Fitting an antibody Fv to a helical face of an LprI family protein

A protein surface that mixes oily side chains with carboxylates poses an awkward problem: a binder has to cover the hydrocarbon without stranding the charged groups away from water. The target here, a lysozyme inhibitor LprI family protein from Pseudomonadota (possibly just one domain of it), offered such a surface, with leucines, alanines and a tyrosine on helices and aspartates nearby. All the structures and binding changes below came from computational prediction, and none was observed in an experiment.

Target sequence: RATQPVDRAICTTPDLRRLDQSIATAYRRLLADLDRNGAAALRDDQRVFINARNRTAADRTGAELITELRGWLQQRAKT

Starting Fv: VH: EVKLQESGPSLVKPSQTLSLTCSVTGDSVARNAWSWIRQFPGNRLEYMGFVDSSGNTYYNPSLKSRISITRDTSKNQYYLDLNSVTTEDTAVYYCANGKLRYWGQGTTVTVSS VL: DIELTQSPATLSVTPGNSVSISCRASQSVSMVLGMTKLFWYQQKSHESPRLLIKYASFLVSGIPSRFSGSGSGTDFTLSINSVETEDLAVYFCQQSGDRPITFGGGTKLEIK

Folding the sequences together gives this model.
């Protein structure tokens, strides 16, 4: 339900966009390095992350949405 | 199947430069990262450095300015130069891909006067 | 530098028994998306290292299922269930979580 507003907020906010791109780059590199079982585990973990991020941001807008997303993306990028 | 093969001298005198070649088949030197690792008597392994697909290098600080890793993408080879060697550089030298999945069989280099 | 300390240095085992090899890091090994950058290698006499385990726990295709890896943070374990005579080798852990890439000192597995 909140997927498009979340995606738009990330795309239009420079620091969020940089964090998101760093996560996507790491994901692609790691996926290419894993065999079938490891890749499946990574895909599942990424799906869980995206769903949890979107769920906790669902009812937020404006600055509150940006703050929530920054926290999620910063924590994910640290790993 | 990716295969790597080291070549070069087996004996080098102290203060000289040790120069090794790694020949790669089954993958492109231009498109991936490639590493050198050495193994001292007694089994200890030391990661030496890599050259990546952009030609950028990383060198282990323990080797400081003595090490140079270069490549020739037209020959599908990459190279190790280690300057000012001492007997402590005596080791088996391996080339390997950047992910350390595929290794050459190793070449023994003895540094002795 | 992240120092990797393996124990024991040497291990003797009767075929069919199980063993565990410890790798302890001087600081936490960094992850990429929850995957710890810790790897295990087997090296038989006169051979180059052979990758067994990626990211602490993911068995490389073609490696026998009696090998497994576990651990996170600073403490990692390679386990060999029902050791076979061909498992005679030196085993190394390796981290890529921080530069320089480092290896453990090795554990020699001997067969009684």
């Amino acid at each position: 339900r909140a997927t498009q507003p979340v995606d738009r907020a990330i795309c239009t906010t420079p620091d969020l966009r940089r964090l998101d791109q760093s996560i996507a780059t790491a994901y692609r590199r790691l996926l290419a390095d894993l065999d079938r079982n490891g890749a499946a585990a990574l895909r599942d973990d990424q799906r869980v992350f995206i769903n949890a991020r979107n769920r906790t941001a669902a009812d937020r807008t404006g600055a509150e949405l940006i703050t929530e997303l920054r926290g999620w993306l910063q924590q994910r990028a640290k790993t | 199947e990716v295969k790597l093969q080291e070549s070069g001298p087996s004996l080098v005198k102290p203060s000289q430069t040790l120069s090794l070649t790694c020949s790669v088949t089954g993958d492109s030197v231009a498109r991936n990262a490639w590493s050198w690792i050495r193994q001292f008597p007694g089994n200890r392994l030391e990661y030496m450095g890599f050259v990546d697909s952009s030609g950028n290098t990383y060198y282990n600080p323990s080797l400081k300015s003595r090490i140079s890793i270069t490549r020739d993408t037209s020959k599908n080879q990459y190279y190790l130069d280690l300057n000012s060697v001492t007997t402590e550089d005596t080791a088996v030298y391996y080339c390997a891909n950047g992910k350390l999945r595929y290794w050459g069989q190793g070449t023994t280099v003895t540094v002795s006067s | 530098d992240i120092e990797l300390t393996q124990s024991p240095a040497t291990l003797s085992v009767t075929p069919g028994n199980s063993v565990s090899i410890s790798c302890r890091a001087s600081q936490s090994v960094s992850m990429v998306l929850g995957m710890t950058k810790l790897f295990w290698y087997q090296q038989k006499s006169h051979e180059s290292p052979r990758l067994l385990i990626k990211y602490a726990s993911f068995l490389v295709s073609g490696i026998p299922s009696r090998f497994s890896g576990s651990g996170s943070g600073t403490d990692f374990t390679l386990s060999i269930n029902s050791v076979e005579t061909e498992d005679l080798a030196v085993y190394f852990c390796q981290q890529s979580g921080d530069r320089p890439i480092t290896f453990g000192g090795g554990t020699k597995l001997e067969i009684k």

Numbering is sequential along each chain, and residues marked heavy or light belong to the antibody. At the start, light Val32, Leu33 and Met35 in CDR-L1 covered the area around target Leu30 and Leu42. In CDR-L2, light Phe58 rested on target Gly38 and Ala41, while light Tyr55 hydrogen-bonded to target Asp33. That aspartate also formed salt bridges with light Lys54 in the framework and heavy Lys99 in CDR-H3. Each round was compared with the reference, meaning the best design up to that point.

Round 1 tested light L33Y, replacing a leucine that sat against target Ala26, Tyr27, Leu42 and Arg76. With the tyrosine present, the hold on the target was predicted to loosen. The variant had no reliable bound structure, so its contacts could not be read. A rigid ring with a hydroxyl may have been a poor fit for the space that leucine filled.

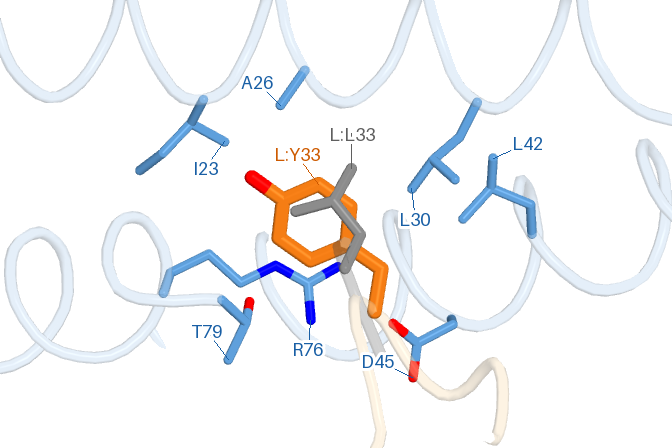
Light L33Y near target Ala26, Leu30, Leu42 and Arg76, with the old side chain gray, the new one orange and target residues blue. Throughout, dashed lines are the polar contacts of just the one model drawn; the text follows the consensus of the predictions, so the two can differ.

Round 2 put proline in place of the same leucine, light L33P. Upon this mutation, the complex was predicted to form far less readily, and its geometry was again uncertain. Proline has less reach, lacks a backbone NH and restricts the loop's shape, any of which could have contributed.

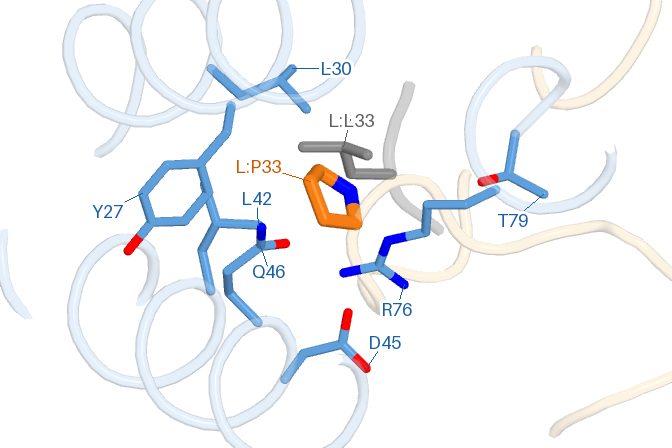
Light L33P with target Tyr27, Leu30, Leu42 and Arg76.

Round 3 tried light S57K in CDR-L2, where the serine had no consistent contact with the target. With the lysine included, the Fv was expected to outbind the reference, and the mutation was carried forward. The lysine made no consistent contact either, so the contacts did not explain the gain. Longer-range attraction to the target's aspartates was one untested possibility.

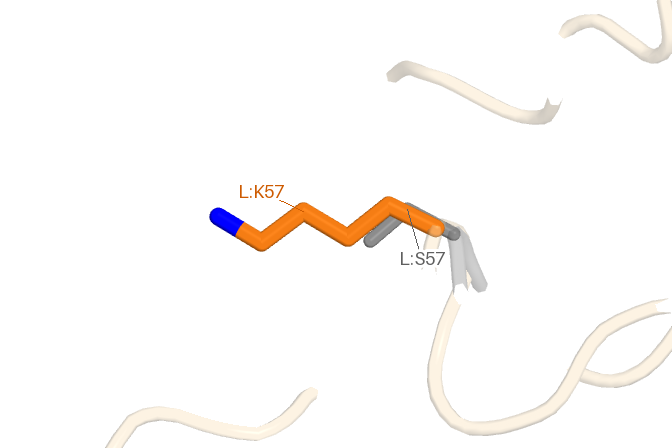
Light S57K, with no target residue close enough to draw.

Round 4 was light V32N. In the reference, the valine leaned on target Leu30, and its backbone hydrogen-bonded to that of target Thr79. Carrying asparagine, the Fv was predicted to attach less firmly. The new side chain still reached Leu30, but the backbone bond was gone. An amide was probably a worse neighbour for leucine than valine's methyl groups, and it may also have shifted the loop.

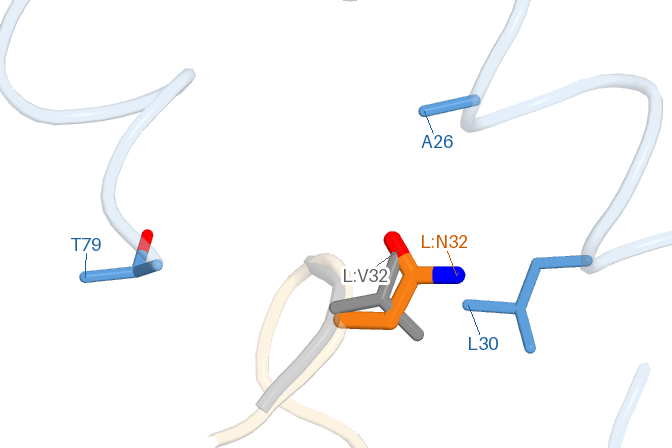
Light V32N with target Ala26, Leu30 and Thr79.

Round 5 made light M31T, at a CDR-L1 methionine that only grazed target Lys78 and Thr79. Predicted binding by this variant surpassed that of the reference, so it took over that role. The threonine hydrogen-bonded to the backbone of Thr79. The likely benefit was the exchange of a long, loosely engaged side chain for a short one that could make a defined polar contact.

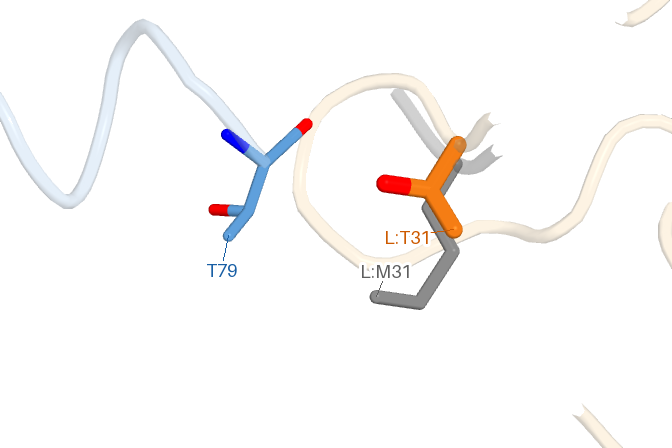
Light M31T beside target Thr79.

Round 6 tested light L33M. By then the leucine had a backbone hydrogen bond with target Thr79 as well as its packing against Ala26, Tyr27, Leu42 and Arg76. The methionine variant was computed to be a weaker binder than the reference. It kept the backbone bond, Ala26 and Tyr27, and picked up Leu30, but lost Leu42 and Arg76. This suggested that hydrophobicity alone was insufficient, and that leucine's branched tip spanned the site better than a flexible, unbranched chain.

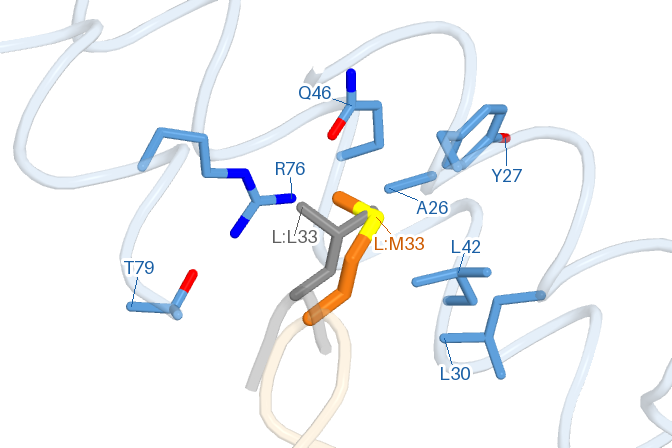
Light L33M among target Ala26, Tyr27, Leu30, Leu42 and Arg76.

Round 7 was light S30G, at a CDR-L1 serine with no lasting target contact. With glycine there, the predicted grip stayed about the same, and the reference was kept. Glycine did not engage the target either, consistent with a position outside the interface.

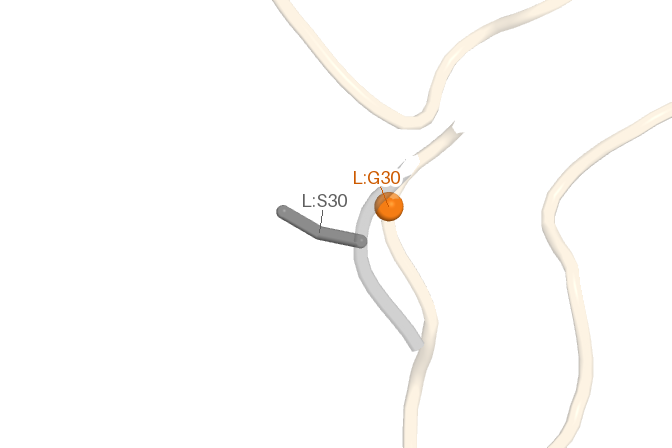
Light S30G, with no target residue near enough to show.

Round 8 tried light G34T, replacing a CDR-L1 glycine that just brushed target Thr79. The complex was predicted to form about as readily as before, so the mutation was not adopted. A hydrogen bond appeared between the backbones of light Thr34 and target Thr79. The loop evidently had room for a side chain here, but that bond brought no clear net gain.

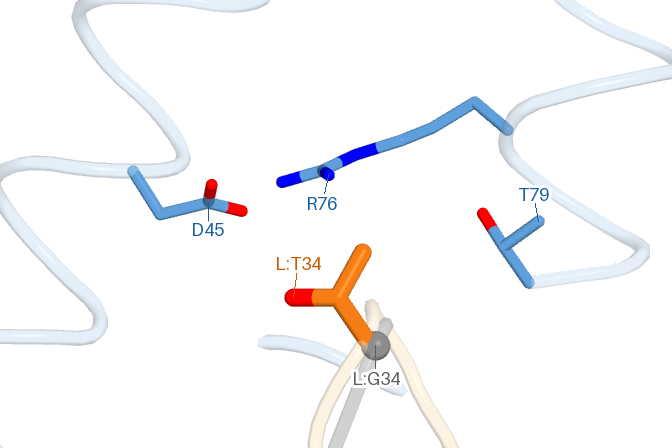
Light G34T with target Asp45, Arg76 and Thr79.

Round 9 tested light L33A, shortening the leucine that lay against target Ala26, Tyr27, Leu42 and Arg76. With alanine included, the Fv was expected to underperform the reference by a wide margin. No dependable binding arrangement emerged. A lone methyl group presumably left most of the leucine's space unfilled.

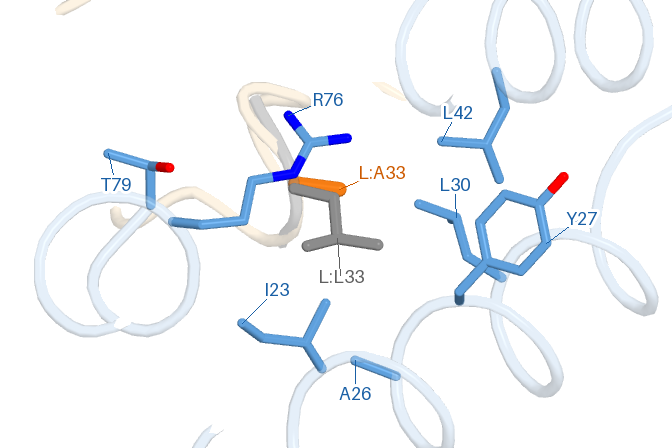
Light L33A laid onto the earlier design's pose, with target Ala26, Tyr27, Leu42 and Arg76.

Round 10 was light M35Y, at a methionine that covered target Leu30 and Leu42. Carrying tyrosine, the Fv was predicted to attach about as firmly, and the reference stood. The ring kept both leucine contacts and the residue gained a hydrogen bond to target Asp45, but light Leu33 lost touch with Leu42. The new bond and the lost packing may have cancelled out, which is a reason to check the neighbours whenever a side chain grows.

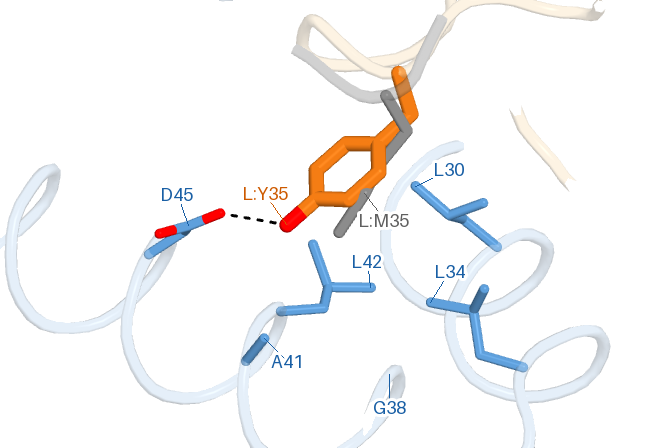
Light M35Y with target Leu30, Leu42 and Asp45.

Round 11 tried light Y55K. The tyrosine lay against target Leu30, Asp33 and Leu34, besides hydrogen-bonding to Asp33. Computed binding by the lysine variant trailed far behind that of the reference, and the complex could not be modelled with confidence. Lysine could in principle pair with the aspartate, but light Lys54 and heavy Lys99 were already close by. Another positive charge was probably poor compensation for a ring that covered the leucines while presenting a hydroxyl.

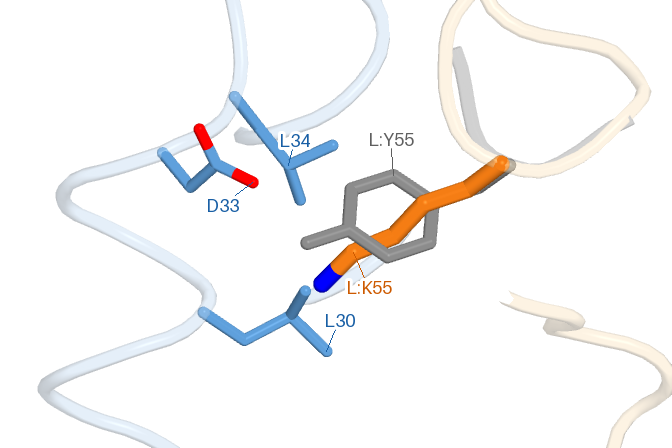
Light Y55K laid onto the earlier design's pose, with target Leu30, Asp33 and Leu34.

Round 12 made light L33N, exchanging the leucine that contacted target Ala26, Tyr27, Leu42 and Arg76. This variant was predicted to be a much weaker binder, and it gave no trustworthy bound structure. Asparagine is branched somewhat like leucine, but its amide is costly to pull out of water. Taken with the other substitutions here, this suggested that the site needed both the shape and the nonpolar character of leucine.

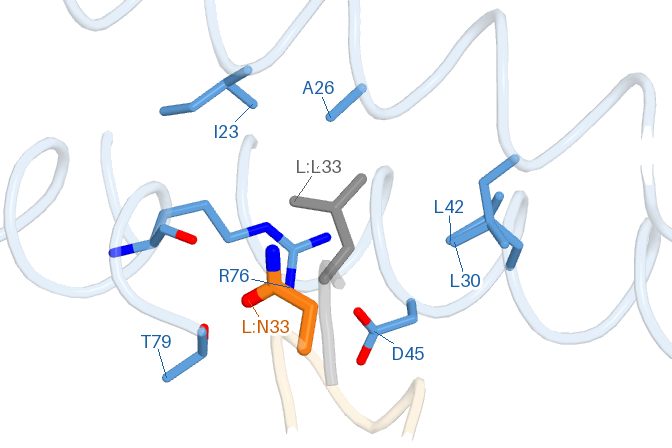
Light L33N laid onto the earlier design's pose, with target Ile23, Ala26, Leu42 and Arg76.

Round 13 tested light G34N, at the glycine that had only a glancing contact with target Thr79. With asparagine present, the predicted hold tightened greatly, and this became the reference. Light Asn34 made a backbone hydrogen bond with Thr79 and also packed against it. Threonine had made the same kind of bond without a gain, so the extra packing, or a loop shape better suited to asparagine, was the likelier cause. The contacts only partly accounted for so large a change.

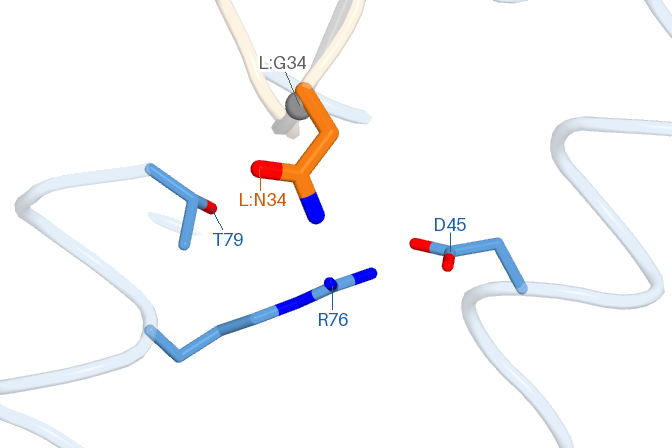
Light G34N with target Asp45, Arg76 and Thr79.

Round 14 was light S61K in CDR-L2, where the serine's backbone hydrogen-bonded to target Asp35. Upon this mutation, the modelled complex formed about as readily, and serine was retained. Lysine kept the bond but formed no salt bridge. A contact made through the backbone apparently depended little on which of these side chains was attached.

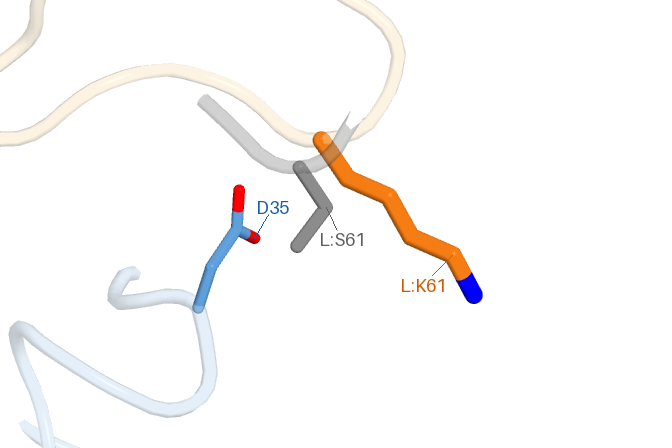
Light S61K beside target Asp35.

Round 15 tried light T31E, replacing the threonine that hydrogen-bonded to the backbone of target Thr79. With glutamate included, the Fv was expected to fall short of the reference. The bond disappeared and glutamate only skimmed Thr79, much as methionine had. Both longer side chains seemed unable to reproduce threonine's close polar contact.

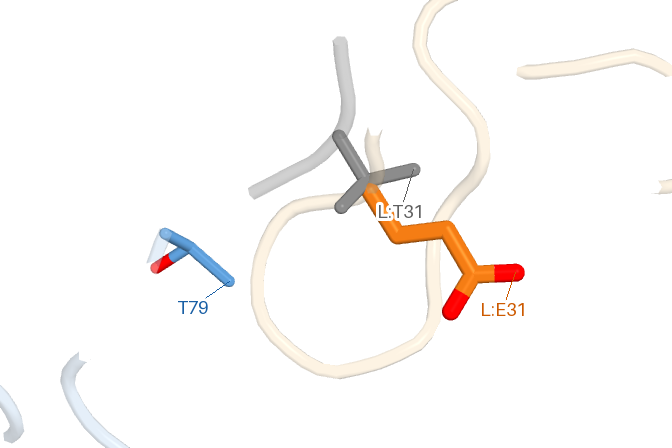
Light T31E beside target Thr79.

The best design overall was the one from round 13, which carried light M31T, G34N and S57K. It was predicted to bind far better than the starting Fv, and its interface was modelled with confidence.

Final Fv: VH: EVKLQESGPSLVKPSQTLSLTCSVTGDSVARNAWSWIRQFPGNRLEYMGFVDSSGNTYYNPSLKSRISITRDTSKNQYYLDLNSVTTEDTAVYYCANGKLRYWGQGTTVTVSS VL: DIELTQSPATLSVTPGNSVSISCRASQSVSTVLNMTKLFWYQQKSHESPRLLIKYAKFLVSGIPSRFSGSGSGTDFTLSINSVETEDLAVYFCQQSGDRPITFGGGTKLEIK

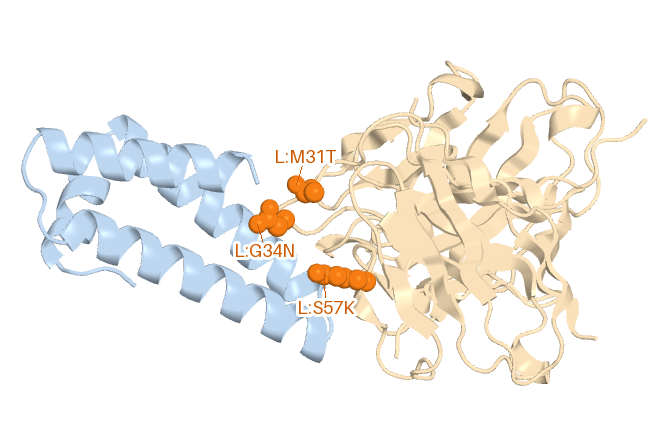
The whole final complex, with the target pale blue, the Fv pale orange and the side chains that differ from the start as orange spheres.

For this target, the predictions favored an interface carried mainly by the light chain. Its hydrophobic centre was light Leu33, against target Ala26, Tyr27, Leu30, Leu42 and Arg76, flanked by nonpolar light Val32 and by light Met35, where tyrosine was tolerated. Light Tyr55 supplied both a ring for target Leu30 and Leu34 and a hydrogen bond to Asp33. Light Phe58, light Lys54 and heavy Lys99 also touched the target but were never varied. At the edge, compact polar residues, light Thr31 and Asn34, were preferred next to target Thr79, and lysine was favored at light 57 without a direct contact. The predictions argued against every replacement tried for light Leu33, an amide at light 32, a long side chain at light 31, and trading the ring at light 55 for a positive charge.